# Tuning a minibinder against a phosphohistidine phosphatase

The target is a phosphohistidine phosphatase from Microbacteriaceae, an enzyme of the kind that removes phosphate from histidine side chains.

Target sequence: MKTLFLVRHAKSDWGDPGLADHDRPLDARGQRDAPAMGLRLAERHVRPDVILTSTALRARTTAAAIAGALGLDGLVVEKRSLYGASSRGILSVAAGLPSEAESAMLVGHNPGMSEAVSELCGEWLELPTCAVAELVLDVGDWAEVVEGTGELARLSVPGDR

The starting binder is a helical protein of 63 residues: MQSIDEIYRDLQRAYAAGDDEASFRLFQRLEDALDDADSAEERRKIAAYILDARRELRRRRQQ

The predicted pose of the binder on its target:
């Protein structure tokens, strides 16, 4: 069994028209939501073995805030292929995870993150910003991850408990 | 200052052109607008556009 956490980055700022999408920062709400989500995950003793993030600033900042709350700052690795990744791209990143990792967290963007969650668990789901979908995968190794191999164990969103 | 209707039309054009970068950026703008929406009617309209866009992505991937 493997556990996969799929995270949509926290709320971002779109106020600077000269700024490339990749470089858009979190807005004030996102800056509060990301560390708050990390603390909630810490209270549940969530400890991913690997944390991968899109290279986009909003994704990296979300990943850093969550990792900081978990005491896992050193585990955050940037993966350019998660920026704007399709669900196929996201599952491909998951399939390449090391066999030793029992759990992993991937931080990225919609629509790919919502599609990946939906395809893995067989439910149509939309991830709001800063949502964390916990999927338990019925596989022996990450390379076996395909559509339908997951069960949604929990969906955490800002403002719930 | 694009309206939600203009963003959605541009997104459909980007899908038709196979412009993945523009498609992703325009989709991000729909998502941001949903998160900022003030009324239930506005939220429902934007959510419907997002749903239609996700269905269109699935359809194009099956080709």
């Amino acid at each position: 069994m493997k556990t996969l956490f799929l995270v949509r980055h926290a709320k971002s700022d779109w106020g600077d028209p000269g700024l490339a999408d990749h470089d858009r920062p979190l807005d004030a709400r996102g800056q509060r939501d990301a560390p708050a989500m990390g603390l909630r995950l810490a209270e549940r003793h969530v400890r991913p073995d690997v944390i991968l993030t899109s290279t986009a600033l909003r994704a990296r900042t979300t990943a850093a805030a969550i990792a900081g709350a978990l005491g896992l700052d050193g585990l955050v690795v940037e993966k350019r292929s998660l920026y704007g990744a399709s669900s196929r791209g996201i599952l491909s990143v998951a399939a390449g995870l090391p066999s030793e990792a029992e759990s992993a967290m991937l931080v990225g963007h919609n629509p790919g993150m919502s599609e990946a969650v939906s395809e893995l668990c067989g439910e149509w789901l939309e991830l709001p910003t800063c949502a964390v979908a916990e999927l338990v995968l019925d596989v022996g190794d990450w390379a076996e991850v395909v559509e339908g191999t997951g069960e949604l164990a929990r969906l955490s969103v800002p403002g719930d408990r | 200052m694009q309206s939600i209707d203009e963003i959605y039309r541009d997104l459909q054009r980007a899908y038709a052109a196979g412009d993945d970068e523009a498609s992703f950026r325009l989709f991000q703008r729909l998502e941001d607008a949903l998160d900022d929406a003030d009324s239930a009617e506005e939220r429902r309209k934007i959510a419907a556009y997002i749903l239609d866009a996700r269905r269109e992505l699935r359809r194009r991937r099956q080709q």

The site is built mostly from the target's loops. One side holds the basic R8, K11, R24 and R58, along with H9, H109 and the aromatic W14. The other offers P111 and W124 near the acidic E115 and E126. The binder's second helix lies across the basic side, and its third faces the acidic one.

Every structure and binding effect here is a model's estimate, and none has been measured. Each step mutates the reference, meaning the best design so far, and is compared with it.

Step 1. The mutations are Q28→E/R54→H. The binder's Q28 hydrogen-bonds to target R58 and the N110 backbone, while its R54 forms salt bridges with E115 and E126 and rests on W124. The pair leaves the design a stronger predicted binder and becomes the reference. E28 now bridges to target R24 and R58 and hydrogen-bonds to H9 and H109, and H54 sits against P111 and W124, hydrogen-bonding to both glutamates. A carboxylate plausibly suits this basic pocket despite the target's nearby D21, though neither mutation can claim the gain alone.

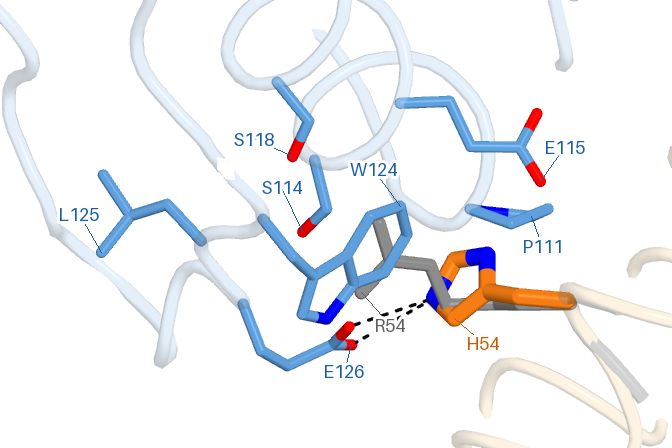
R54→H near target P111, E115, W124 and E126, with the old side chain gray, the new one orange and target residues blue. The close-ups each come from a single predicted structure, whose polar contacts are dashed; the text follows the consensus of the predictions, so the two can differ.

Step 2. D35→N alters a second-helix aspartate that hydrogen-bonds to target T129. The variant is predicted to bind much worse and is dropped. N35 keeps that bond and also touches K11, so the contacts do not explain the loss. Removing a negative charge near the target's R8 and K11 may be the cause.

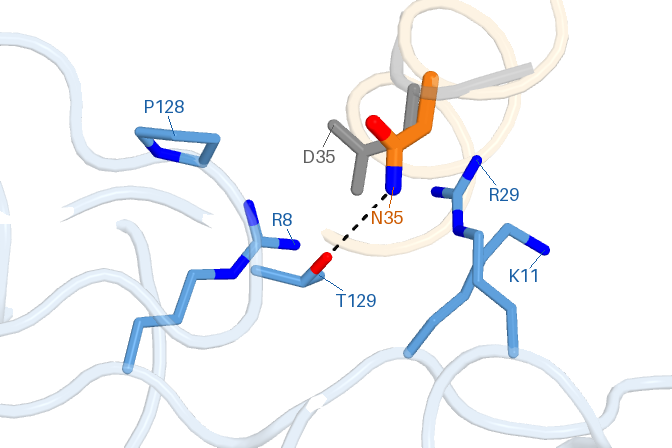
D35→N with target R8, K11 and T129.

Step 3. E28→S/H54→R replaces the glutamate in the basic pocket and the histidine lying on target P111, E115 and W124. The computed effect, judged against the reference, is a large reduction in binding, so both are discarded. R54 regains salt bridges to E115 and E126, but S28 touches only W14. Serine is short and uncharged, and giving up the bridges to target R24 and R58 is probably costly, although the arginine may share the blame.

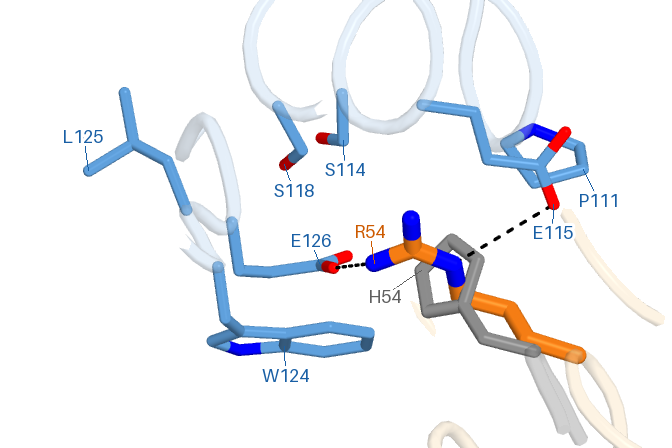
H54→R among target P111, E115, W124 and E126.

Step 4. R25→I changes a second-helix arginine that leans on target W14. Carrying it, the design is expected to bind more strongly, and it takes over as the reference. I25 contacts both W14 and D21. A compact hydrophobic group likely suits the tryptophan ring, and shedding a positive charge may also help on this largely basic side.

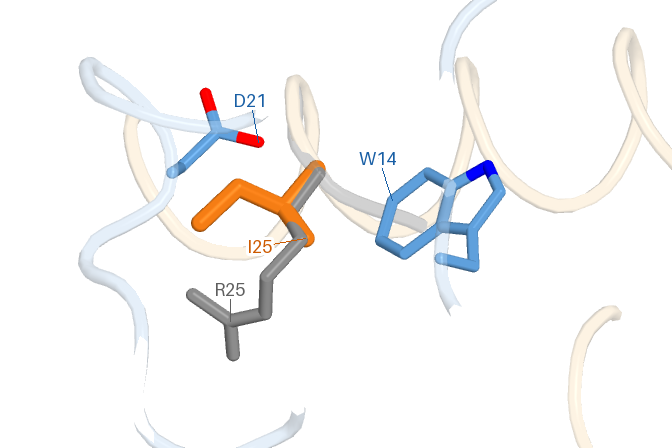
R25→I beside target W14 and D21.

Step 5. In R29→E/R58→V, the binder's R29 starts out against target W14, and its R58, on the third helix, only grazes W124. The mutations leave a far weaker binder in the model and are not kept. E29 still touches W14, while V58 makes no lasting contact. Nearby, the binder's L51 comes off W124, and H54 loses P111 and its bond to E126. This suggests a shifted third helix, perhaps because valine is a poor helix former.

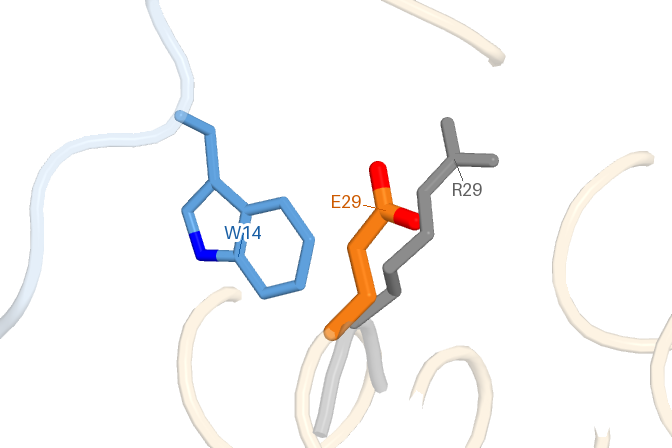
R29→E next to target W14.

Step 6. F24→V/L51→A shrinks two hydrophobic residues: the binder's F24 lies on target Y83, G84 and H109, and its L51 on W124. This variant is predicted to bind much worse, so the reference stands. V24 no longer reaches Y83, A51 has no stable partner, and the binder's D36 loses its salt bridge to K11. Reduced packing is a likely reason, but this step alone cannot say which site matters.

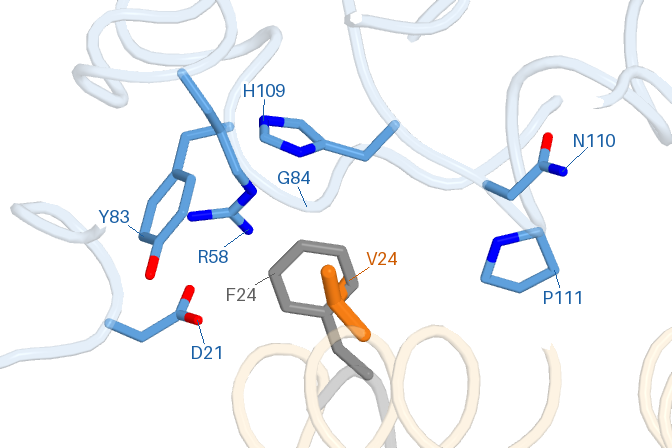
F24→V facing target Y83, G84 and H109.

Step 7. L51→A now comes alone, trimming the leucine that touches target W124. Its modelled effect on binding is about neutral, and the reference keeps leucine. A51 again loses hold of the target, so that contact appears dispensable. By inference, the large loss in step 6 comes mainly from F24→V, or from the combination.

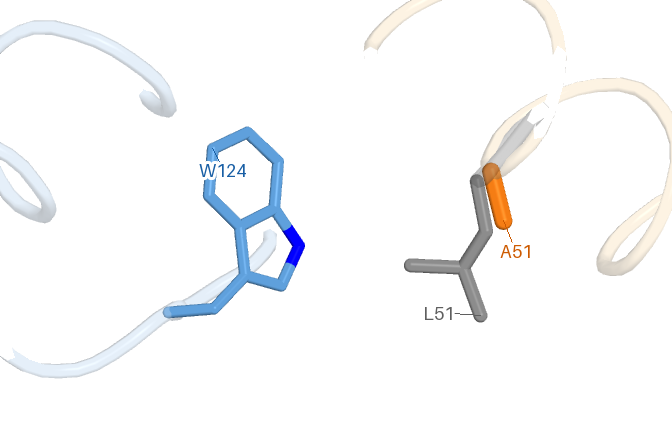
L51→A near target W124.

Step 8. F24→H/D32→Q swaps the phenylalanine on target Y83, G84 and H109 and an aspartate that rests on and hydrogen-bonds to W14. With these, the design is expected to be far weaker than the reference and is set aside. H24 gains hydrogen bonds to target D21 and R58 but, like valine, loses Y83. Q32 keeps the W14 contacts without the charge. Either mutation could be responsible, yet both replacements of F24 fit a need for a large nonpolar ring.

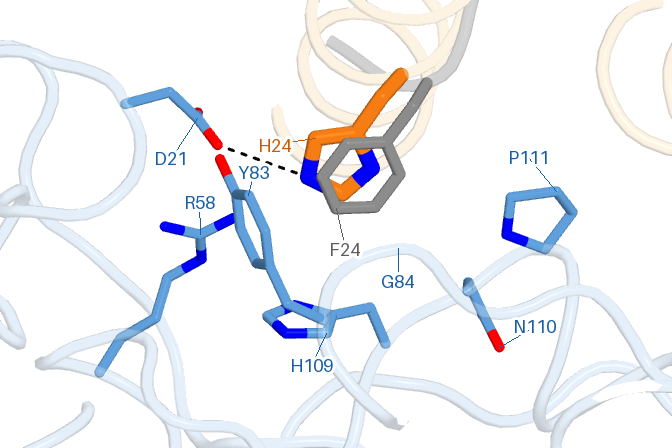
F24→H with target D21, R58, Y83, G84 and H109.

Step 9. A47→H/R61→Q acts on the third helix, where A47 has no steady partner and R61 forms salt bridges with target E115 and E119. The pair yields a stronger predicted binder, which becomes the reference. H47 lies against E126 and hydrogen-bonds to it, a bond that H54 gives up, while Q61 merely brushes S86, R88 and E115. The binder's E31 also stops crowding the like-charged E126. The new histidine contact may help, as may removing a positive charge near target R88, but the two are not separated.

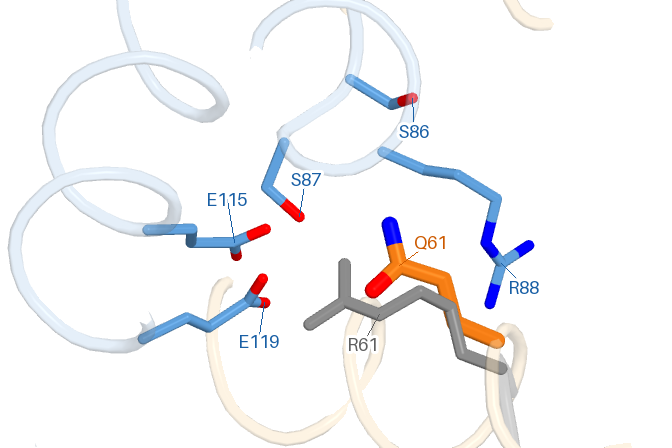
R61→Q near target S86, R88, E115 and E119.

Step 10. H54→R, on its own, replaces the histidine that nestles against target P111 and W124 and hydrogen-bonds to E115. The variant binds much worse in the prediction, and histidine stays. R54 makes salt bridges with E115 and E126, which looks attractive. However, the binder's H47 loses its bond to E126, F27 leaves N110, and E31 is again close to E126. The long arginine seems to compete with H47 and unsettle its neighbors.

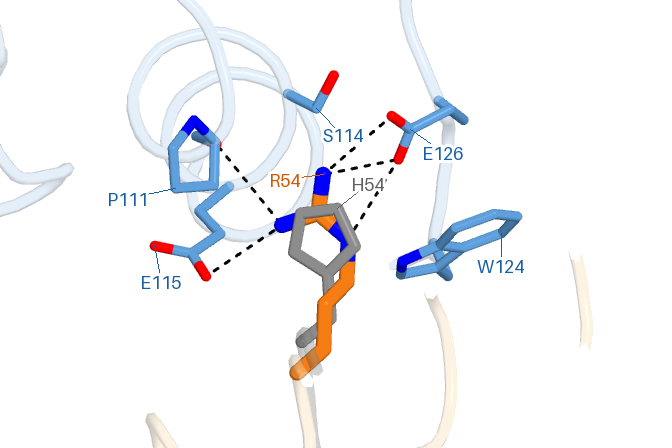
H54→R with target P111, S114, E115, W124 and E126.

Step 11. L51→W enlarges the binder residue resting on target W124. Against the reference, the computed effect is a reduction in binding, so it is not retained. W51 still touches W124 and finds no new partner, while H47 loses E126 to H54. The bulky ring may displace H47, one helical turn away. Together with step 7, this suggests that position 51 tolerates less bulk more readily than more.

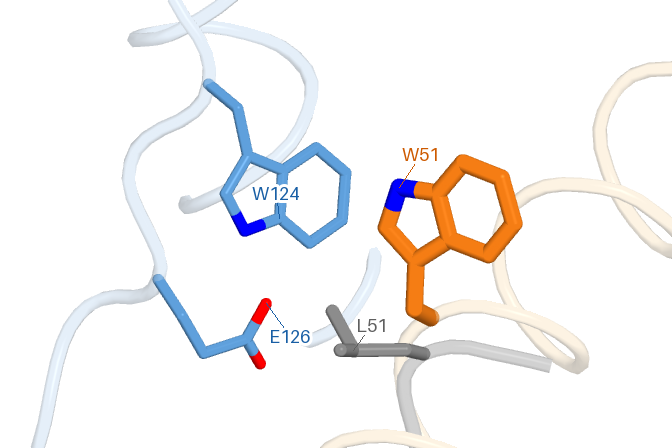
L51→W beside target W124 and E126.

Step 12. The mutations are F27→L/D32→E. The binder's F27 covers target N110 and P111, and its D32 bridges to K11 and touches W14. Carrying both, the design is expected to bind far more weakly and goes no further. L27 retains only P111. The longer E32 keeps the K11 bridge and reaches S12 and T129, but it leaves W14, as does the binder's E28. The added polar contacts apparently cannot replace the lost packing, whichever mutation matters more.

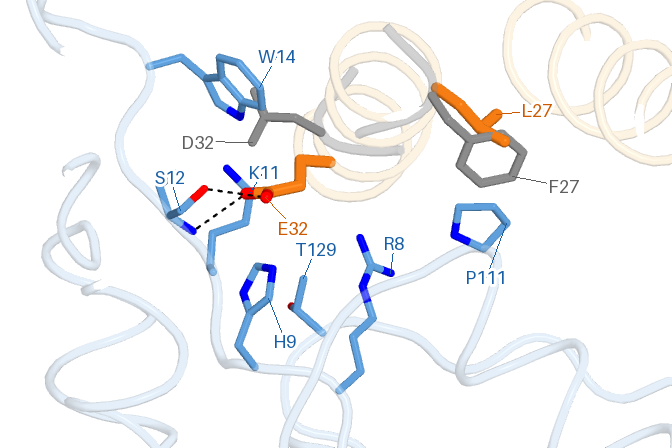
F27→L/D32→E with target K11, S12, W14, P111 and T129.

Step 13. R29→H/E31→G changes the binder's arginine on target W14 and a glutamate that bridges to R8 and hydrogen-bonds to N110. The result is a weaker predicted binder, and the reference holds. H29 stays on W14, but G31 hardly reaches R8, and H47 parts from E126. Glycine removes the charged anchor and tends to loosen a helix, making it the likelier culprit, though it is not tested alone.

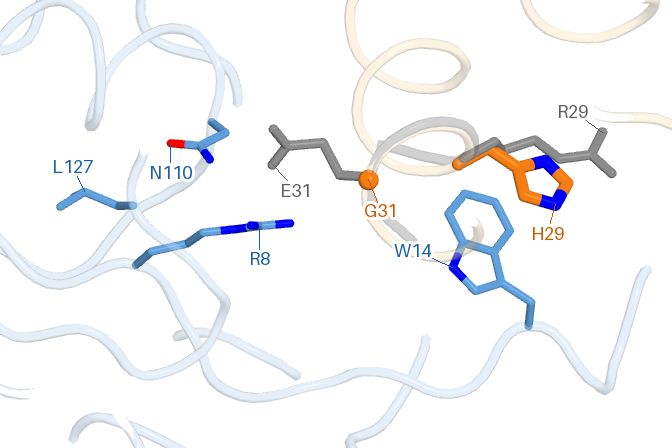
R29→H/E31→G with target R8, W14 and N110.

Step 14. R29→H/D36→P pairs the same mutation by target W14 with a change to the aspartate that bridges to K11. This variant is modelled to bind much worse and is dropped. H29 again touches W14, P36 makes no lasting contact, and H47 loses E126. Proline removes the charge and lacks the backbone NH that a helix relies on, so it may distort the end of the second helix. A contribution from H29 remains possible.

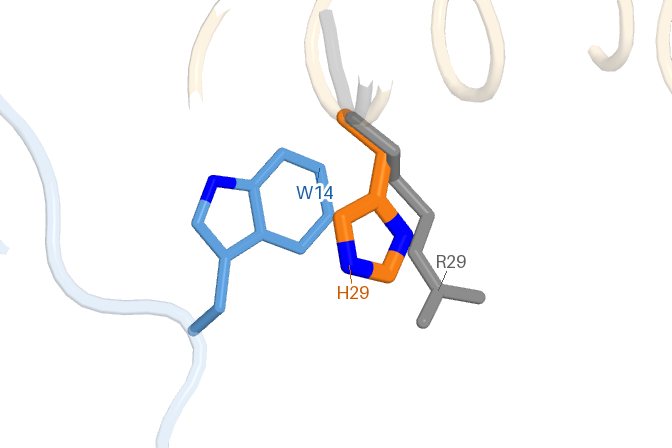
R29→H against target W14.

Step 15. R29→E/H54→Y replaces the binder's arginine on target W14 and its histidine on P111, E115 and W124. The predicted effect on binding is roughly neutral, so the reference is unchanged. E29 keeps W14, and Y54 covers the same patch as histidine while hydrogen-bonding to S114. Unless the two effects cancel, position 54 accepts another ring and position 29 tolerates a reversed charge. That would point toward R58→V as the trouble in step 5.

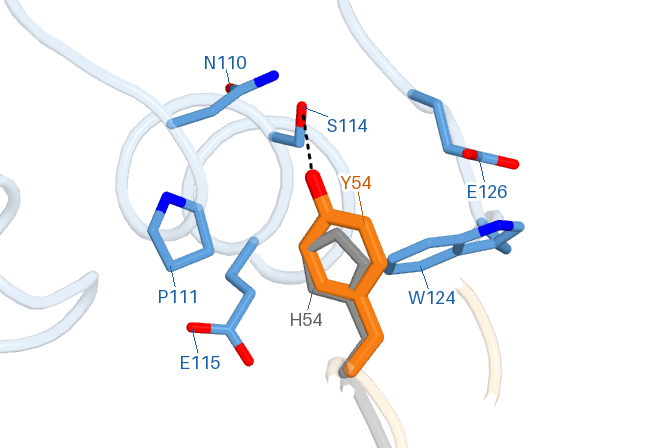
H54→Y among target P111, S114, E115 and W124.

Step 16. E31→G/H54→R removes the glutamate held by target R8 and N110 and the histidine on P111, E115 and W124. With this pair, the design is expected to be far weaker than the reference and is not kept. G31 only skims R8. R54 bridges to E115 and E126 and hydrogen-bonds to S118, but it leaves P111, and H47 loses E126. As in step 10, arginine's salt bridges seem a poor trade, and the glycine may add to the cost.

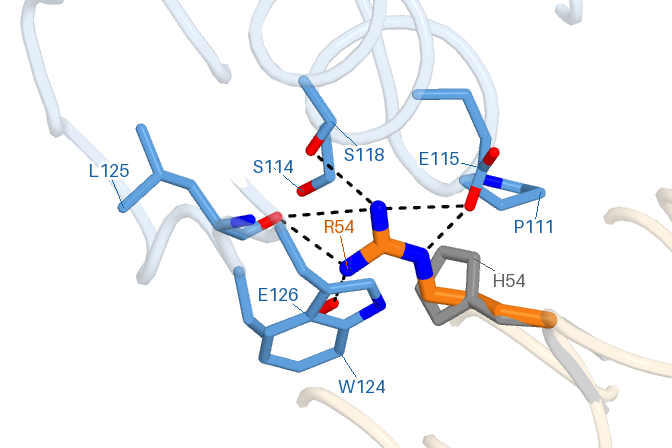
H54→R with target P111, E115, S118, W124 and E126.

The best design is the one from step 9, carrying R25→I/Q28→E/A47→H/R54→H/R61→Q. It is predicted to bind far better than the starting design, and its interface is modelled with confidence.

Final sequence: MQSIDEIYRDLQRAYAAGDDEASFILFERLEDALDDADSAEERRKIHAYILDAHRELRRRQQQ

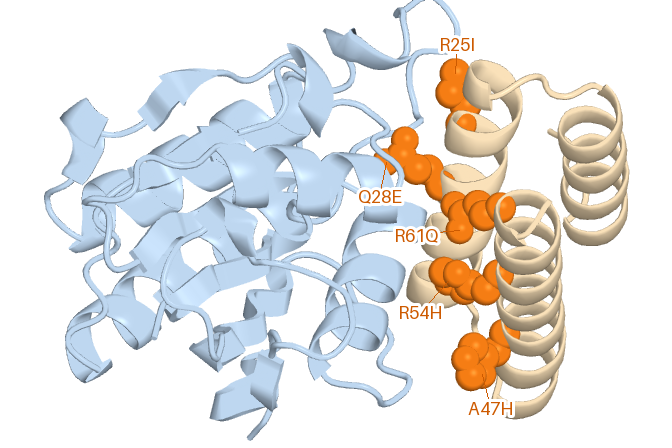
The final complex, with the target pale blue, the binder pale orange and side chains that differ from the start as orange spheres.

On the binder's second helix, the predictions favor acids facing the target's basic side: E28 with R24 and R58, E31 with R8, and D32, D35 and D36 around K11. They also favor hydrophobic packing, with F24 on target Y83, G84 and H109, F27 on N110 and P111, and I25 on W14. Of these positions, only 25 and 35 were tested alone, so the others are less certain.

On the third helix, the predictions favor a ring at 54 over target P111 and W124, histidine or possibly tyrosine, and H47 against E126 together with Q61. Position 51 can be leucine or alanine, and position 29 appears flexible. They argue against arginine at 54, tryptophan at 51 and neutralizing D35 and, more tentatively, against shrinking either phenylalanine or putting glycine at 31, proline at 36 or valine at 58.